# Tuning a helical minibinder against a DUF4351 protein

The target is a DUF4351 domain-containing protein from Nostocales, an order of cyanobacteria. The sequence used here may be just one domain of the full protein. Its binding site lies on helices and combines exposed hydrophobic side chains with both basic and acidic ones. The binder is an 87-residue miniprotein that meets this surface with two helices. All structures and binding effects below are computed predictions, not measurements, and they may be mistaken.

Target sequence: MRLEPLYQRHREQAKEEGRQEGRQKGIKEGRQKGIKEGRQEGKQHLIMRLLNCRIGEIDASLIEGIRGLSIEQLENLGEALLDFSSVADLEAWFNPQSE

Starting binder: MSEEIEALDAMTRFALRKALGADRMQDKVDERVEKASKKAGPEDKEKLDEAEDEIHEILDKLKDALEEEIFELQDRIKELKEEEENQ

A model of the two together, with the target as the first chain:
Amino acid sequence: MRLEPLYQRHREQAKEEGRQEGRQKGIKEGRQKGIKEGRQEGKQHLIMRLLNCRIGEIDASLIEGIRGLSIEQLENLGEALLDFSSVADLEAWFNPQSE
Amino acid sequence: MSEEIEALDAMTRFALRKALGADRMQDKVDERVEKASKKAGPEDKEKLDEAEDEIHEILDKLKDALEEEIFELQDRIKELKEEEENQ
């Protein structure tokens, strides 16, 4: 009788602790993902502005190509674009076997 | 003239490398804090979170300043190239 109410309260406490841990893990994972996505978007923006300064406007297919790059690829493009003089250099960077 | 453009371009390369390096540093801070947090007690986890926030704030400000300098340098390069075209 008295053990039944106490047992149920311990079970509810364990369930609530599990729900709280799940919420905290989800919030942390969502924050980390958002921070990573923000860094990628910021890098894309920086790269796009630099390309505009160096070679002018770029067409939509190249913009979509840049948006599909990984963080490491964006860093590599950032270092390479400082040597670009035209859109052809960007196209070659995407397609190294092109002529 | 072209020596000025080359110097400004070298500074742009330097600033860009530092901005990209700050991003890598932020990623490493996240990894190190996560690893340390798994072994930490509640008080130390709070200190780790505070330190992580402060380091990211500093690095974000560094990136903002470096990006501002990059585009000021690019504007100056553009001015110098236009002056060469008018001569």

In the starting model, the binder's L16, I70, F71 and Q74 gather around the target's L50, while the binder's Q26, D27, D30 and H56 meet the target's R39. Each step makes a mutation in the binder and compares the result with the current lead, meaning the best design so far. At first, that is the starting binder.

1. Q26→M leaves computed binding about where it was. The glutamine, on helix 1, both hydrogen-bonds to the target's R39 and lies against it. Methionine keeps the packing and gives up the hydrogen bond. Elsewhere, the binder's E52 pairs with the target's K28, its K63 moves away from the similarly charged R39, and its Q74 loses touch with the target's L50. The hydrogen bond seems dispensable, though these other shifts could mask a cost. The mutation is not kept.

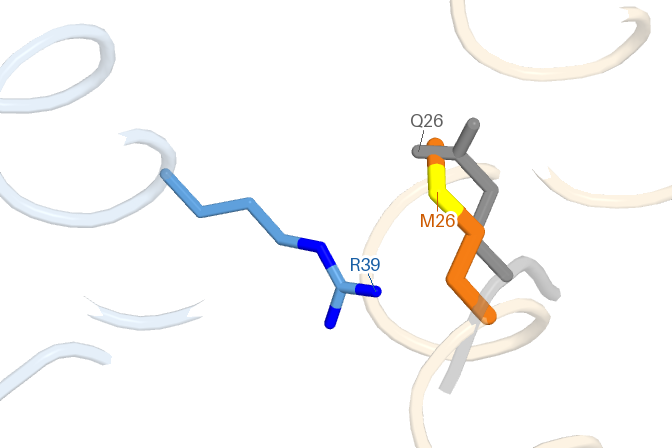
Q26→M beside the target's R39, with the old side chain in gray, the new one in orange and target residues in blue. These views use one predicted model apiece and draw its polar contacts as dashes; a bond that most other predictions lack is treated as absent in the text.

2. With Q26→H, the predicted effect is roughly neutral. Histidine does both of glutamine's jobs, hydrogen-bonding to the target's R39 and packing against it. Around it, the binder's D30 and H56 let go of R39, K63 moves off, and D23 settles against that arginine while nearing the target's acidic E75. The binder's E52 again pairs with the target's K28. These gains and losses may simply cancel, and the starting binder remains the current lead.

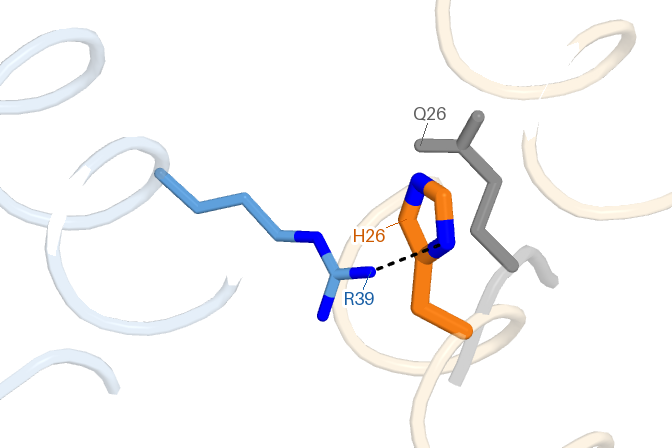
Q26→H, shown with the target's R39.

3. L16→R makes the modelled interface deteriorate sharply. The leucine sits on helix 1, nestled against the target's L50, G78 and L82. Glycine has no side chain, so it leaves room for a neighboring helix to approach closely. The arginine variant has no reliable docked arrangement, so its contacts cannot be read. A long, charged side chain is probably hard to accommodate in this greasy spot, where it would have to give up its surrounding water. Leucine stays.

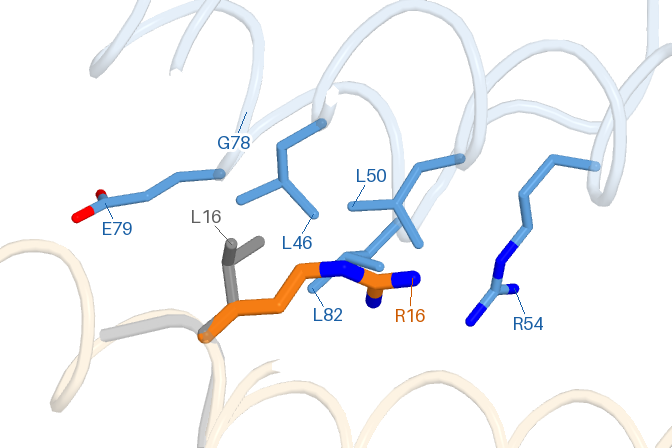
L16→R, with the variant laid onto the earlier design's pose among the target's L46, L50, R54, G78, E79 and L82.

4. Computed binding goes down with Q74→Y. The glutamine, on helix 2, rests against the target's L50. Tyrosine might seem a natural partner for a leucine, but the prediction no longer places the binder with any certainty. One possibility is that a broad, stiff ring fits poorly where a flexible chain can adjust. The mutation is dropped.

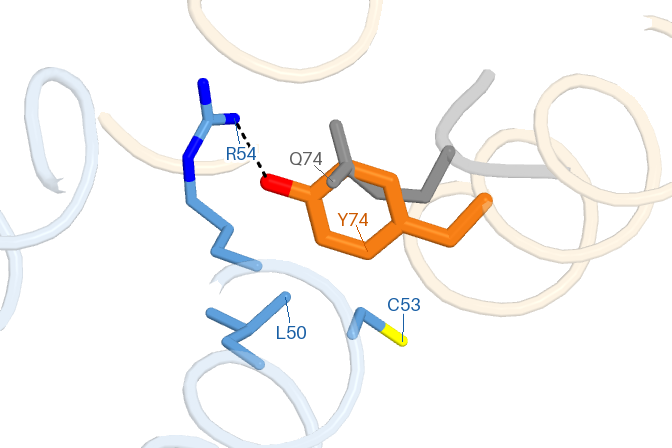
Q74→Y near the target's L50, C53 and R54.

5. Q74→D is inferior by the score. This variant also lacks a trustworthy position on the target. Aspartate is shorter than glutamine, offers little nonpolar surface to the target's L50 and is less comfortable in a helix, any of which could contribute. The target's positive R54 is nearby, but an opposite charge in the neighborhood is evidently not enough. The current lead keeps Q74.

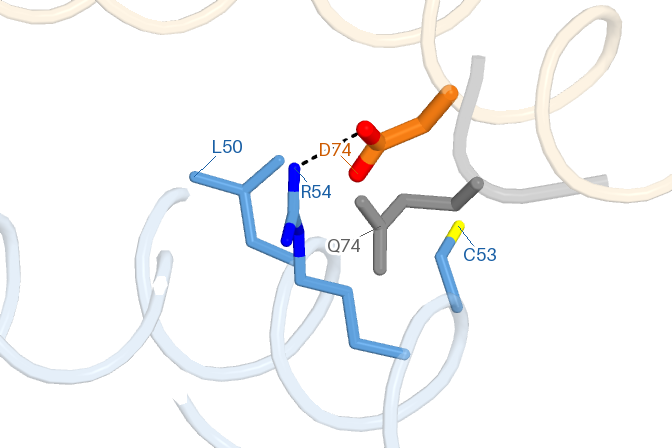
Q74→D, drawn with L50, C53 and R54 of the target.

6. For F71→I, the predicted effect is negative. The phenylalanine on helix 2 spreads across the target's L46, R49, L50 and C53, covering successive turns of one helix. With isoleucine, the way the two proteins meet becomes uncertain. Both side chains are hydrophobic, so shape is the likelier issue: a shorter, branched chain may not cover the same patch as a flat ring. Phenylalanine is retained.

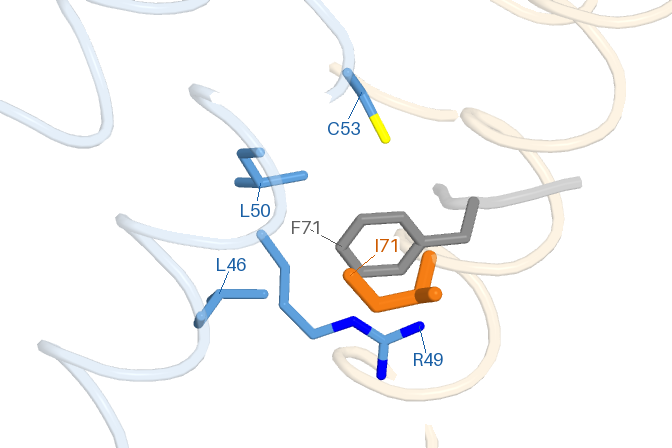
F71→I facing the target's L46, R49, L50 and C53.

7. The modelled interface deteriorates with D9→P. The aspartate, early in helix 1, forms a salt bridge with the target's R54, and the proline variant yields no dependable complex. Proline removes the negative charge, and it also lacks the backbone NH that a helix needs for its hydrogen bonding. Either could explain the decline, and this mutation cannot separate them. D9 remains.

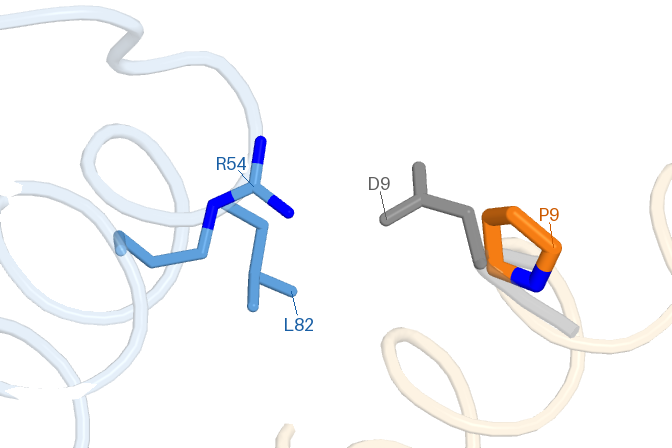
D9→P alongside the target's R54 and L82.

8. R13→H lowers computed binding. This arginine on helix 1 lies against the target's L82 and makes a salt bridge with its D83. Histidine still touches L82, but the salt bridge is gone, as is the contact between the binder's Q74 and the target's L50. Being shorter and mostly uncharged at neutral pH, histidine is probably a poor partner for D83. It is not carried forward.

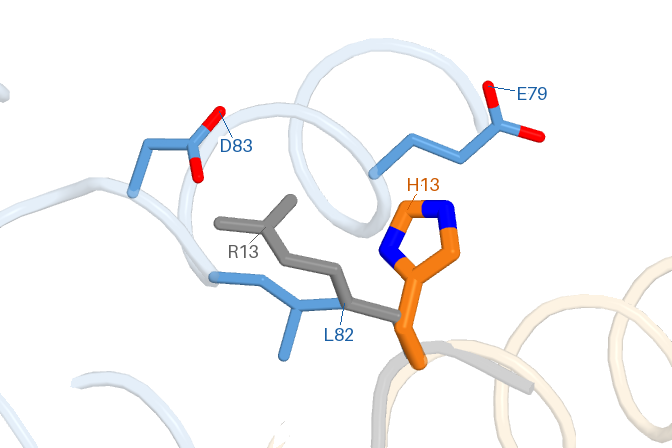
R13→H with the target's E79, L82 and D83.

9. R13→I comes out inferior by the score. Isoleucine could in principle pack against the target's L82, but it has no charge to offer D83, and the model cannot settle on a convincing binding mode. Together with step 8, this suggests that position 13 benefits from arginine's combination of a long nonpolar stem and a positive tip. The arginine stays.

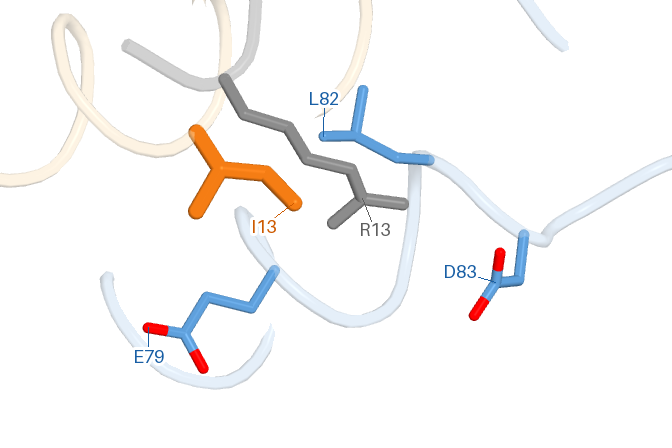
R13→I next to E79, L82 and D83 on the target.

10. Q74→R is about level with the current lead by the score. The binder adopts a different pose, in which the arginine hydrogen-bonds to the backbone of the target's N52 and leans on C53, replacing glutamine's contact with L50. Glutamine and arginine are both flexible chains with hydrogen-bond donors at the tip, which may be why they fare better here than tyrosine or aspartate. Because the pose changes, this says little about how arginine would fit the original arrangement. The lead is unchanged.

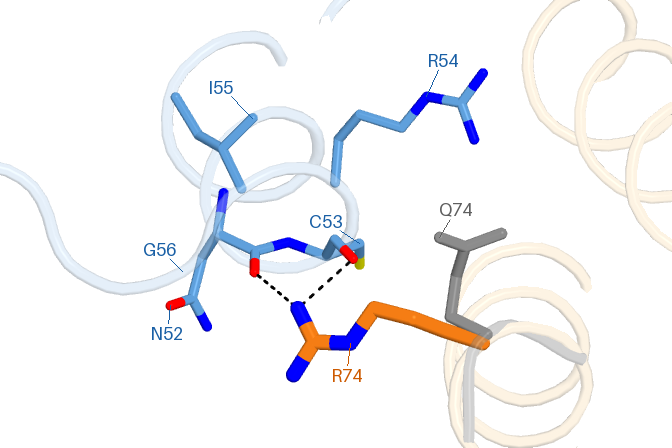
Q74→R, with the old binder laid onto the new pose beside the target's N52, C53, R54, I55 and G56.

11. E85→A has essentially no predicted effect. The position lies at the far end of helix 2, and neither glutamate nor alanine makes a persistent contact with the target. That fits a residue outside the interface, and the mutation is not adopted.

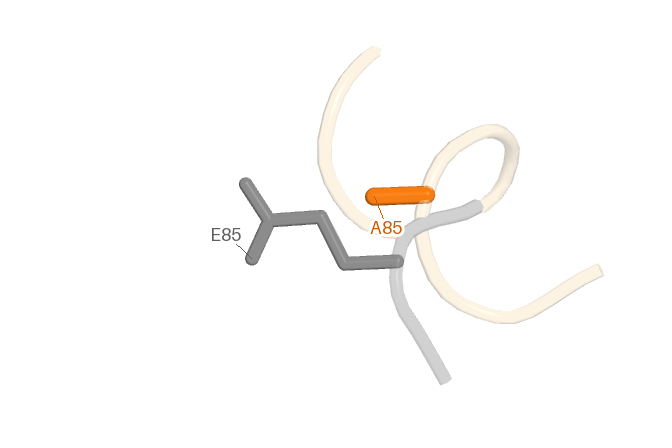
E85→A, with no target residue close enough to be drawn.

12. With F71→W, computed binding goes down. Tryptophan still packs against the target's R49, L50 and C53, but it misses L46, which phenylalanine reaches. The pose shifts, and the binder's Q74 comes away from the target's L50. Since the smaller isoleucine and the larger tryptophan both fall short, this patch appears to suit the particular size and shape of phenylalanine. F71 is kept.

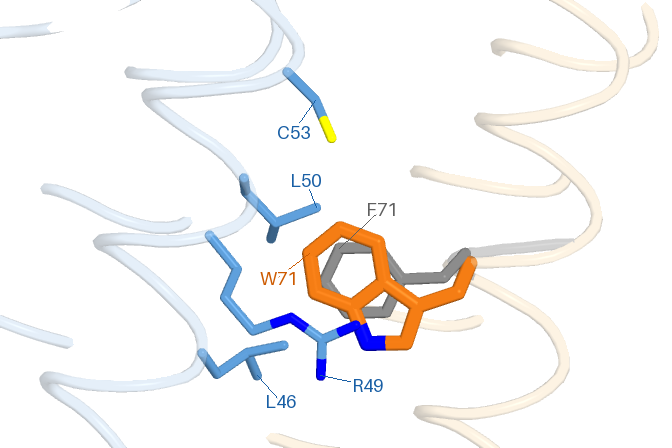
F71→W, with the old binder laid onto the new pose by the target's L46, R49, L50 and C53.

13. L20→F makes the modelled interface improve greatly. On helix 1, phenylalanine packs against the same target residues as leucine, K43 and E75. Both are charged at their tips but have nonpolar stems, and a broad ring may fill the space between them more completely. Elsewhere, the binder's R13 gains a hydrogen bond to the backbone of the target's E79, its D23 nears the similarly charged E75, and its L16 loses contact with the target's L82. These contacts alone do not explain the size of the gain. The F20 design becomes the current lead.

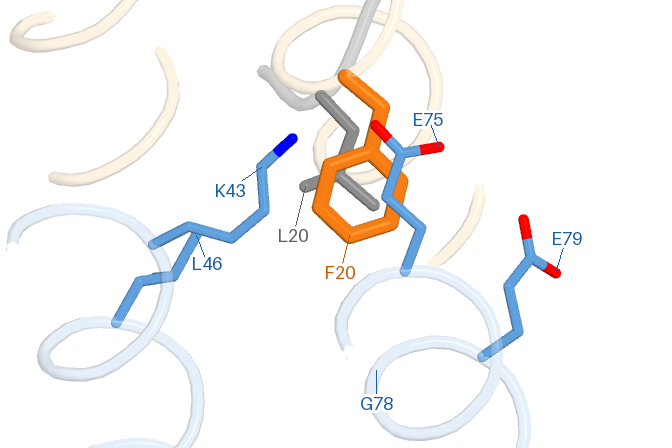
L20→F among the target's K43, L46, E75, G78 and E79.

14. The predicted effect of R17→Y is negative. In the current lead, this helix 1 arginine lies along the target's E79 and forms a salt bridge with it. Tyrosine preserves the packing but cannot supply the charge pairing, which is the likely cost. As at position 13, touching this acidic stretch of the target seems less useful than also matching its charge. The lead keeps R17.

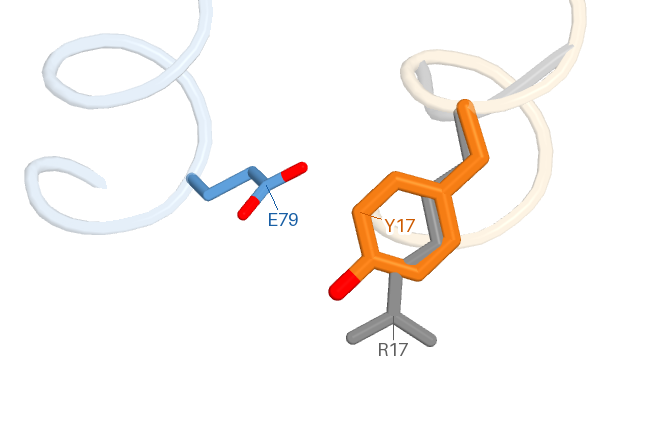
R17→Y against the target's E79.

15. D23→W leaves computed binding nearly unchanged. The aspartate on helix 1 forms a salt bridge with the target's K43, but also sits close to the negative E75. Tryptophan gives up both the attraction and the repulsion, and instead lies across the target's R39, G42, K43 and L46. The binder's K63 also moves away from R39. The added packing may only make up for the lost salt bridge, a reminder that touching more of the target need not raise predicted affinity. D23 stays.

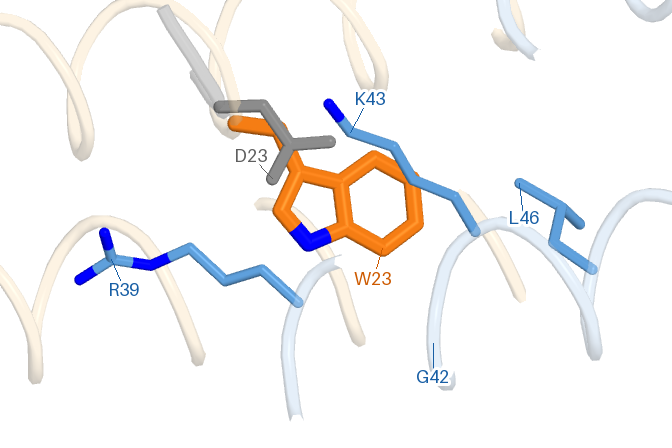
D23→W with the target's R39, G42, K43 and L46.

16. Q26→Y is superior by the score. Tyrosine loses glutamine's hydrogen bond to the target's R39 but still packs against it, and it extends to the target's I35. The binder's D23 gains a salt bridge with R39, while D30 and H56 lose their links to that arginine and K63 moves clear of it. Neither methionine nor histidine reached I35, so this added hydrophobic contact is a plausible reason for the gain, although those variants were tested before F20 was present. Y26 joins F20 in the current lead.

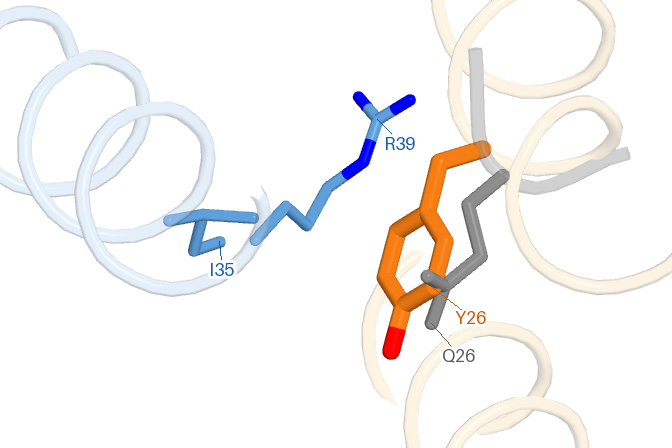
Q26→Y beside the target's I35 and R39.

The best design overall is L20→F + Q26→Y. It is far superior to the starting binder by the score, and its interface is predicted with confidence.

Final binder: MSEEIEALDAMTRFALRKAFGADRMYDKVDERVEKASKKAGPEDKEKLDEAEDEIHEILDKLKDALEEEIFELQDRIKELKEEEENQ

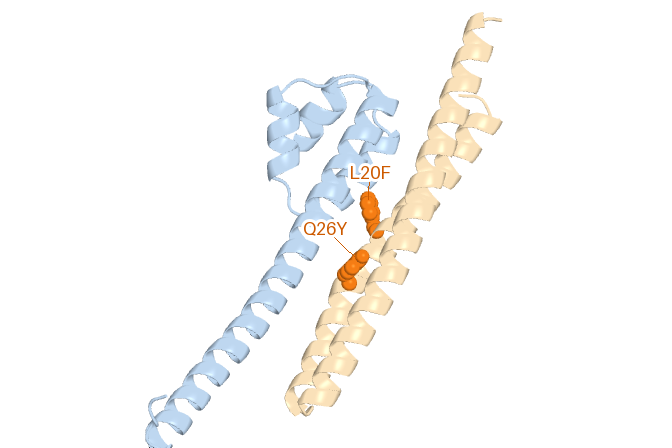
The whole final complex, with the target in pale blue, the binder in pale orange and the side chains that differ from the start as orange spheres.

## What this target wants from a binder

The predictions favor a closely fitted hydrophobic center around the target's L46, L50 and G78. The binder supplies it with leucine at 16 and phenylalanine at 71, supported by I70 and a flexible polar side chain at 74. Aromatic rings help at two further places: phenylalanine at binder position 20, against the target's K43 and E75, gives the largest predicted gain, and tyrosine at 26 covers the target's I35 and R39.

Around that center, the models favor complementary charges. Arginines at binder positions 13 and 17 meet the target's D83 and E79, and aspartate at 9 meets its R54. The final model also pairs the binder's R24 with the target's E75, D27 with R39, D49 with K28 and D53 with R31, though none of those positions was mutated. Binder position 23 accepts either aspartate or tryptophan, and 85 appears to matter little.

The predictions argue most strongly against arginine at binder position 16. They also disfavor proline at 9, isoleucine or tryptophan at 71, tyrosine or aspartate at 74, and giving up the positive charge at 13 or 17. Extra bulk seems to pay only where it fits the target's surface without sacrificing a useful salt bridge.